# Nanobody replacements against a Rieske domain protein

The target was a Rieske (2Fe-2S) domain protein from Metallosphaera.

Target sequence: MSREVEFFEVKGYPLMIFRDEGKERIWLAGCPHKRRPLSNSQVSGKVIRCPFHGAEFDLSSGRLVKPPDSKTPCPNDCSLVEVKLVNGEPLFSREPFVPSLPRKE

Starting nanobody, numbered sequentially along the chain: EVQLVESGGGVVQPGGSLRLSCAASGFTFSSYNMSWVRQAPGKGPEWVSSIIAKPSLTLYADSVKGRFTISRDNSKNTLYLQMNSLRPEDTALYYCAKESGKPYGSDYSSQGTLVTVSS

Here is the predicted structure of the unmutated complex.
Amino acid sequence: MSREVEFFEVKGYPLMIFRDEGKERIWLAGCPHKRRPLSNSQVSGKVIRCPFHGAEFDLSSGRLVKPPDSKTPCPNDCSLVEVKLVNGEPLFSREPFVPSLPRKE
Amino acid sequence: EVQLVESGGGVVQPGGSLRLSCAASGFTFSSYNMSWVRQAPGKGPEWVSSIIAKPSLTLYADSVKGRFTISRDNSKNTLYLQMNSLRPEDTALYYCAKESGKPYGSDYSSQGTLVTVSS
Repeated sequence: MSREVEFFEVKGYPLMIFRDEGKERIWLAGCPHKRRPLSNSQVSGKVIRCPFHGAEFDLSSGRLVKPPDSKTPCPNDCSLVEVKLVNGEPLFSREPFVPSLPRKE
Repeated sequence: EVQLVESGGGVVQPGGSLRLSCAASGFTFSSYNMSWVRQAPGKGPEWVSSIIAKPSLTLYADSVKGRFTISRDNSKNTLYLQMNSLRPEDTALYYCAKESGKPYGSDYSSQGTLVTVSS
């Protein structure tokens, strides 16, 4: 059995698709902790690790499985934003964001 | 100027097959995500399938997975939709759309080709 994660972009949103056993889920490729990109993140099995503060998310459910190592707390709904393509548009399970890198300073 | 011209629609019995084509011009075809969208009579638009330019990745609505195949031929600037095992609920105007590439940007779309699946 193979698990695949691919990163892609739709309408300027970075997305990722996780395929497992013929099922697929599409997530916004952004960490909800501080809205950092998940592109180029380490994926082990079905877990993706945010490289900025180490939060880990289950790609099957979107749930946080390891909290970020940061003094800044996760927002109330600290899970991956799910994406469905509806009527030609990405539909997000909650308000989306366009992830950004930290500013240099 | 962006132009998209569909062809290949028609009337077919349930269980039948059709292949739709969308000839594209006026933009660098290979650089853009492309989609098929359909609109059944009296209903709003319904996304059917997308093909991602980079990486090469295909996405499908649950209602068409396993029956429809999106593809593209970048040397011919043409997008395709192979539709198999057609059902009456697939009856719709099918049109292709060029992604805008920006959040909340309007996709460019065309007039469409009619597919009728009659029992």

All structures and outcomes were computed, and none was confirmed by experiment.

## Round 1: N33P/T58R

Binder Asn33 hydrogen-bonded to the backbone of target Glu9, and the backbone of Thr58 to target Arg19. The replacements were predicted to be tolerated without gain, so the starting design remained the parent, the best design so far. In a different pose, Pro33 grazed target Phe52, His53 and Asp69, while Arg58 had no lasting partner.

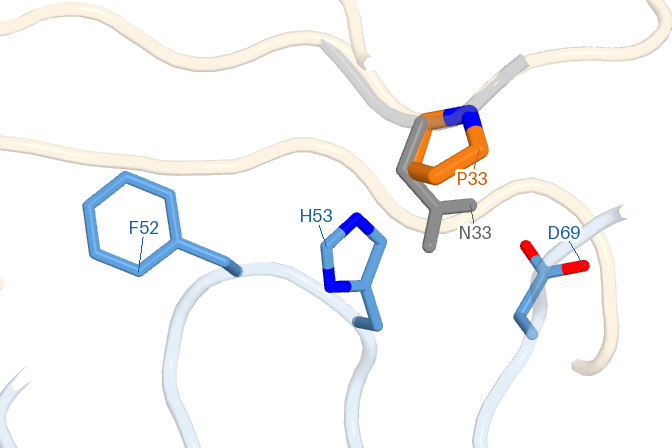
N33P near target Phe52, His53 and Asp69, with the parent overlaid on the new pose (old side chain gray, new orange, target blue). Each close-up shows one of several predicted models, with close polar atoms joined by dashes; the description keeps to bonds found in a majority of the models.

## Round 2: E99W/P103Y

Glu99 lay against target Val10 and Lys11, hydrogen-bonding to the latter's backbone, while Pro103 covered target Lys11, Gly12 and Tyr13. Predicted binding was weaker. No reliable pose emerged; two bulky rings may have fitted this target loop poorly.

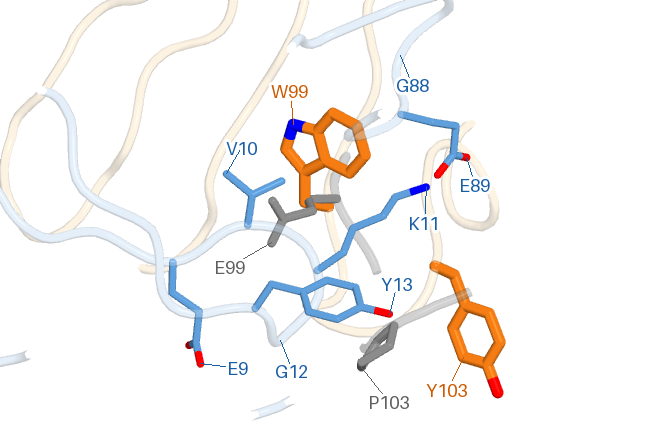
E99W/P103Y overlaid on the parent's pose, near target Val10, Lys11, Gly12 and Tyr13.

## Round 3: P55I/Y104M

Pro55 rested on target Phe8, and Tyr104 hydrogen-bonded to target Tyr13. The variant was predicted to bind far better and became the parent.

Ile55 reached target Glu6 as well as Phe8, whereas Met104 made no persistent contact. The pose shifted, separating binder Trp47 from target Leu85 and binder Leu59 from Phe8, and breaking the salt bridge from Lys65 to target Glu24. Branched, hydrophobic isoleucine probably covered the target strand better, although Met104 may also have contributed.

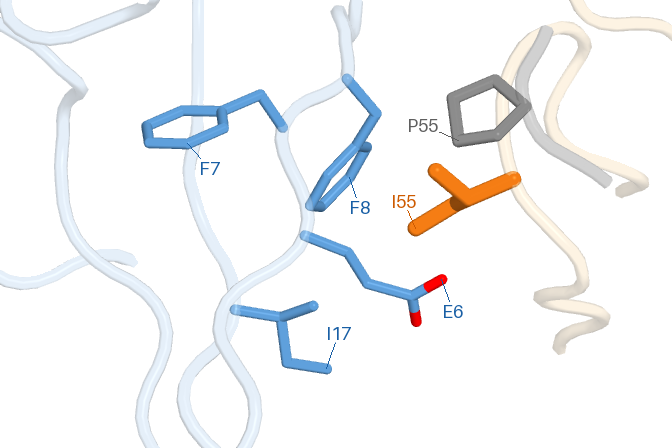
P55I beside target Glu6, Phe7, Phe8 and Ile17.

## Round 4: N33R/P103L

Asn33 still bonded to the target's Glu9 backbone, and Pro103 now sat against target Gly12 and Tyr13. This pair was predicted to be severely damaging. The binder could not be placed confidently, perhaps because both sites lacked room for longer side chains.

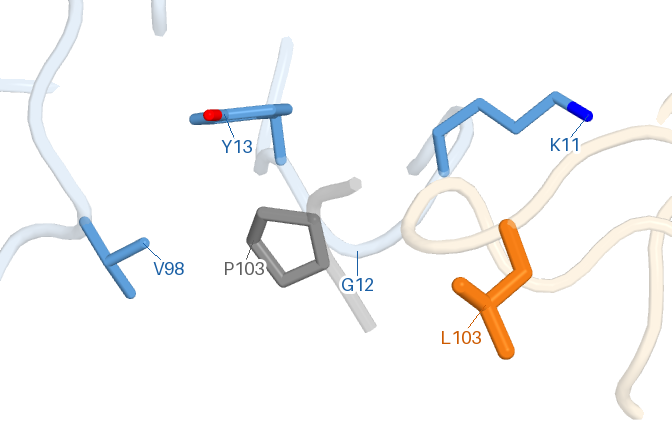
P103L overlaid on the parent's pose, near target Gly12 and Tyr13.

## Round 5: I55P/K102E

Ile55 contacted target Glu6 and Phe8, while Lys102 only brushed target Lys11 and Gly12. The result was a much poorer predicted binder, without a dependable pose. Restoring proline plausibly weakened packing on the strand, but the charge reversal could also have mattered.

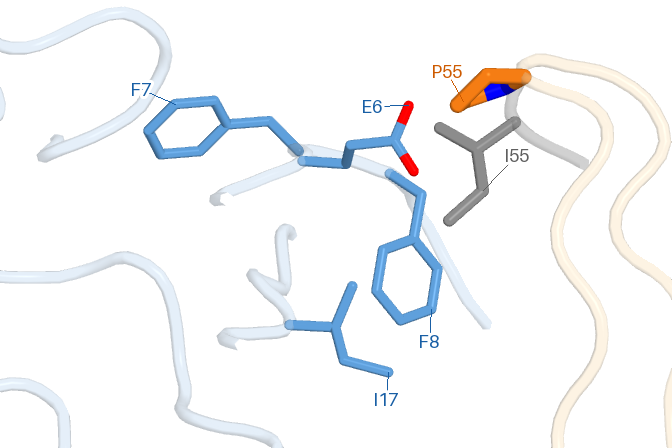
I55P beside target Glu6 and Phe8.

## Round 6: L57F/P103Y

Leu57 leaned on target Phe8, and Pro103 on target Gly12 and Tyr13. Predicted binding became much weaker.

Phe57 touched target Phe8, Ile17, Ile26 and Leu85. Tyr103 met target Gly12 and Val98 and formed a backbone-to-backbone hydrogen bond with Lys11. However, binder Asp107 lost its salt bridge to that lysine. The added contacts apparently could not make up for this charge pair and the proline's fit against Tyr13.

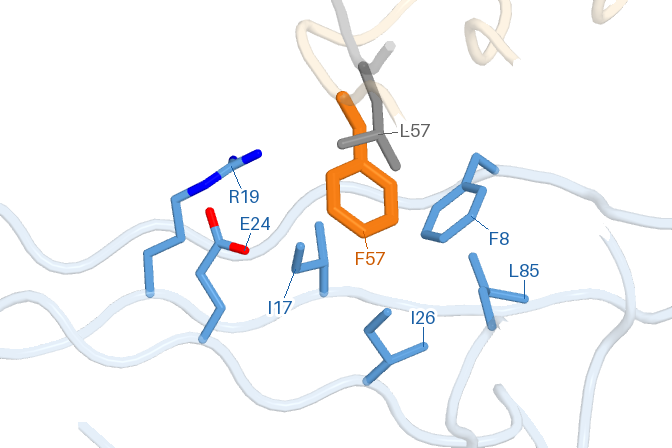
L57F among target Phe8, Ile17, Ile26 and Leu85.

## Round 7: I55P/P103K

The parent used Ile55 against target Glu6 and Phe8, and Pro103 against target Gly12 and Tyr13. The variant was expected to be a far weaker binder.

Pro55 retained only Phe8, and Lys103 skimmed target Lys11 and Glu89. A shifted pose brought Trp47 onto target Leu85 and Val86, and Leu57 onto target Ile17, but broke the Asp107 salt bridge. Again, the losses seemed to outweigh the new packing.

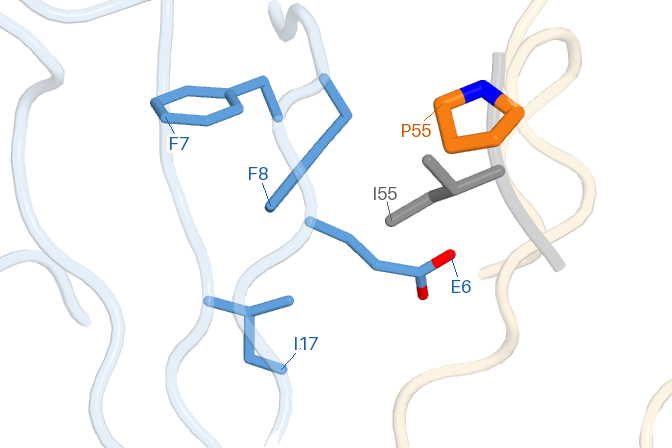
I55P near target Glu6, Phe8 and Ile17.

## Round 8: I55Y/L57D

Ile55 and Leu57 both lay on target Phe8, with Ile55 also meeting target Glu6. Their replacement was predicted to be highly damaging, and no trustworthy pose resulted. Aspartate probably suited the nonpolar ring poorly, and tyrosine may have crowded it.

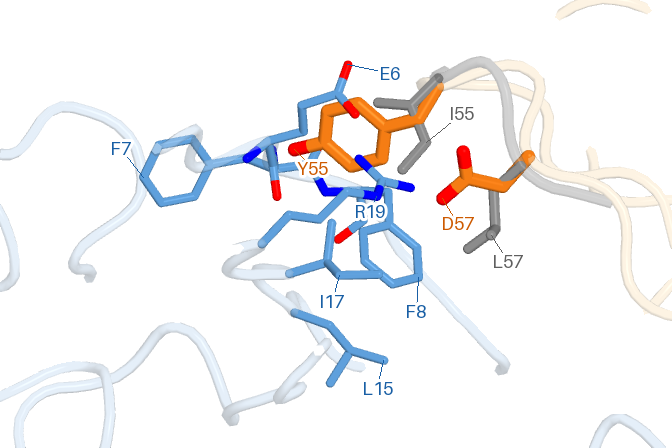
I55Y/L57D overlaid on the parent's pose, near target Glu6, Phe8 and Arg19.

## Round 9: N33D/P103S

Asn33 supplied the hydrogen bond to target Glu9, and Pro103 the packing against target Gly12 and Tyr13. The variant was predicted to bind far worse, and its placement was uncertain. Aspartate lacks asparagine's hydrogen-bond donor and serine lacks proline's rigid ring; either loss might have been responsible.

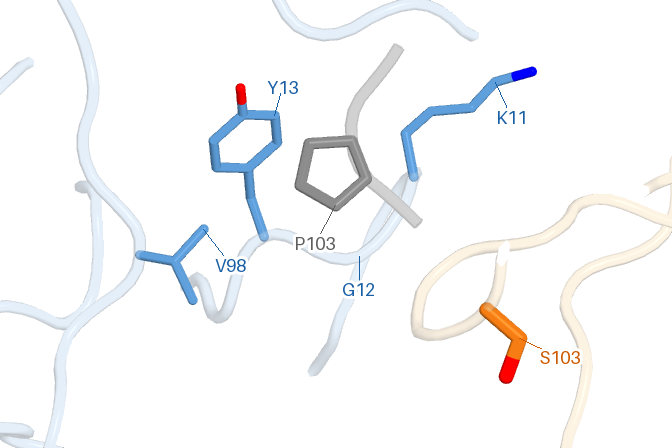
P103S overlaid on the parent's pose, near target Gly12 and Tyr13.

## Round 10: N33Q/L59F

Leu59 touched target Leu85, while Asn33 engaged the backbone of target Glu9. Predicted binding was far weaker, with no convincing pose. Both replacements kept similar chemistry but added size, suggesting a tight fit at one site or both.

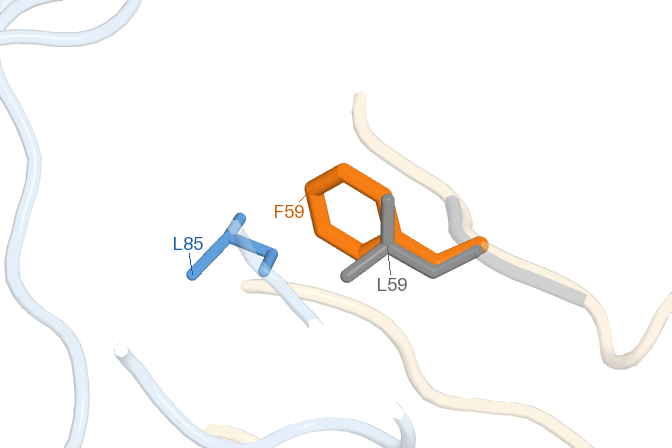
L59F overlaid on the parent's pose, beside target Leu85.

## Round 11: L57I/P103S

Leu57 adjoined target Phe8, and Pro103 target Gly12 and Tyr13. Replacing them gave a much poorer predicted binder that could not be reliably positioned. Because Ser103 also appeared in round 9, it was a plausible cause, leaving the effect of Ile57 unresolved.

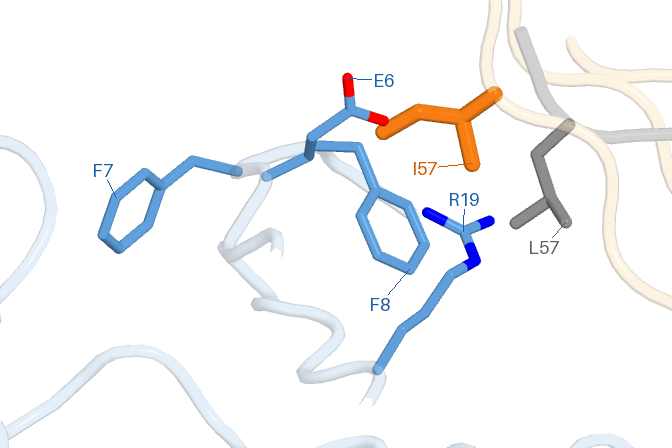
L57I near target Phe8 and Arg19.

## Round 12: I55V/P103K

Ile55 spanned target Glu6 and Phe8, while Pro103 covered target Gly12 and Tyr13. The variant was predicted to bind worse.

Val55 kept both partners and the backbone of Ser56 gained a hydrogen bond to target Arg19, but Lys103 found no stable contact. The decline was smaller than in round 7, whose variant differed only at position 55. Valine thus appeared to suit the strand better than proline.

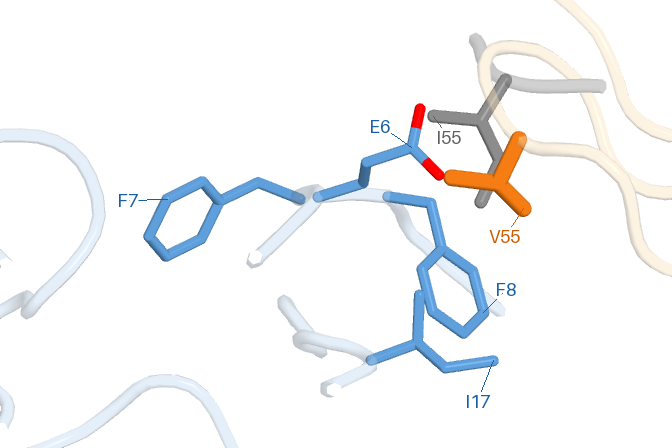
I55V beside target Glu6 and Phe8.

## Round 13: K102G/P103K

Lys102 lightly touched target Lys11 and Gly12, while Pro103 packed against target Gly12 and Tyr13. These replacements were predicted to be damaging. Gly102 kept the glancing contacts, whereas Lys103 had no lasting partner, pointing to lost proline packing as the likelier cause.

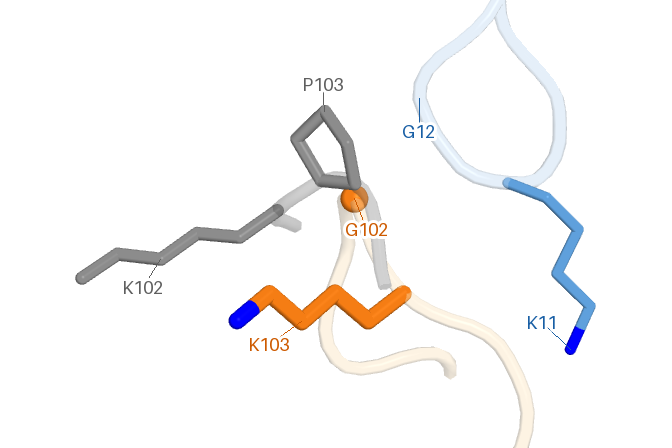
K102G/P103K near target Lys11 and Gly12, with the parent overlaid on the new pose.

## Round 14: S56I/G101Q

Ser56 made only marginal contact with target Arg19, as did Gly101 with target Gly12. The variant was expected to be a stronger binder and became the parent. Ile56 still only grazed Arg19, and Gln101 brushed target Lys11 and Gly12. These contacts did not explain the gain, and neither replacement was tested alone.

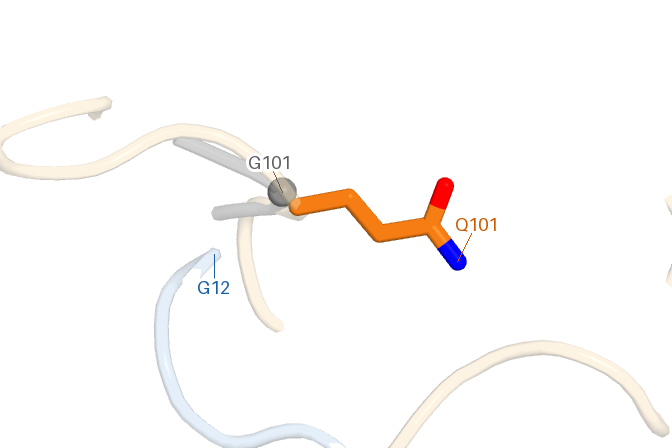
G101Q beside target Gly12.

## Round 15: K102S/P103K

In the new parent, Lys102 still skimmed target Lys11 and Gly12, and Pro103 rested on target Gly12 and Tyr13. Predicted binding was much weaker.

Ser102 scarcely reached Gly12, and Lys103 only brushed Lys11. Binder Glu99 gained a salt bridge to Lys11 but lost its packing and backbone hydrogen bond there, and the Asp107 salt bridge disappeared. A new hydrogen bond from the Ile56 backbone to target Arg19 apparently could not compensate. Proline may have held the binder loop in shape around the target lysine.

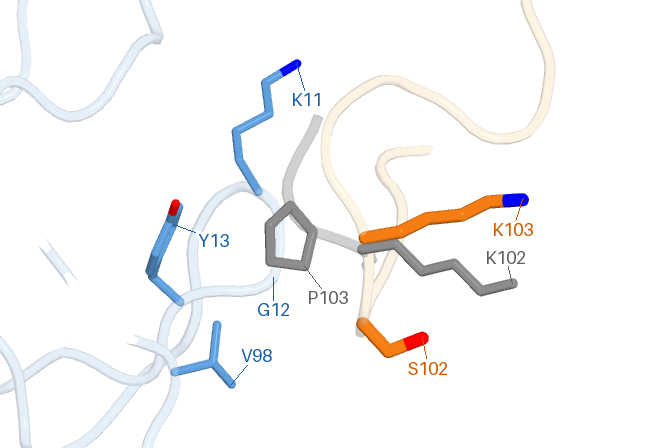
K102S/P103K near target Lys11, Gly12 and Tyr13.

## Round 16: I55P/K102E

The pair from round 5 was applied to the current parent, where Ile55 met target Glu6 and Phe8 and Lys102 grazed target Lys11 and Gly12. The variant was predicted to bind far worse and lacked a reliable pose. Ile56 and Gln101 evidently could not offset these replacements.

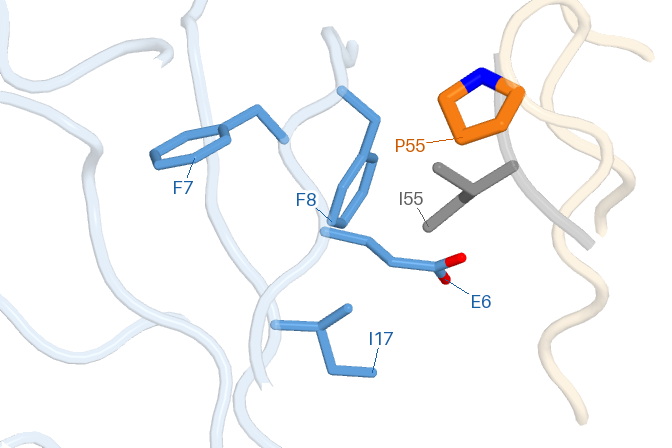
I55P alongside target Glu6, Phe7 and Phe8.

## What the predictions favored

The best design came from round 14 and carried P55I/S56I/G101Q/Y104M. It was predicted to bind far better than the starting nanobody, with moderate confidence in the modelled interface.

Final sequence: EVQLVESGGGVVQPGGSLRLSCAASGFTFSSYNMSWVRQAPGKGPEWVSSIIAKIILTLYADSVKGRFTISRDNSKNTLYLQMNSLRPEDTALYYCAKESQKPMGSDYSSQGTLVTVSS

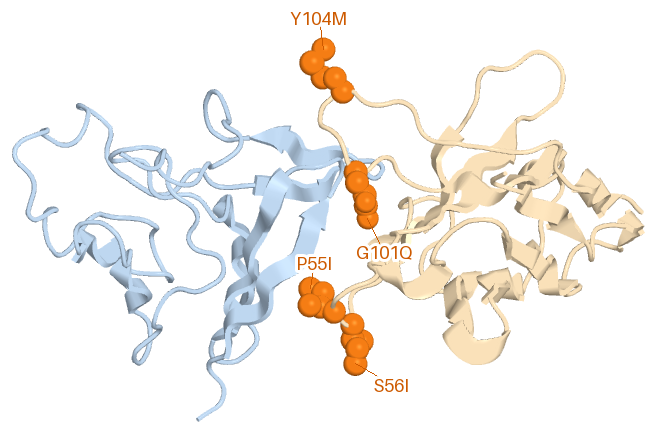
The final complex, with the target pale blue, the binder pale orange and side chains differing from the start as orange spheres.

Around target Phe8, the predictions favored aliphatic packing from binder Ile52, Lys54, Ile55 and Leu57, with branched Ile55 also reaching target Glu6. At the target's Lys11 to Tyr13 loop, they favored acidic Glu99 and Asp107 around the lysine, and compact, rigid Pro103 against Gly12 and Tyr13. The short amide of Asn33 bonded to the target's Glu9 backbone, Leu59 covered target Leu85, and aromatic Trp47 lay against target Asn87 and Gly88.

Because replacements came in pairs, advice on single positions remained an inference. The predictions argued most consistently against replacing Pro103 or restoring Pro55, and more tentatively against charge or aromatic bulk at position 57, a larger residue at 59, and longer or charged residues at 33. They favored preserving the contacts around target Phe8 and Lys11 over adding packing elsewhere.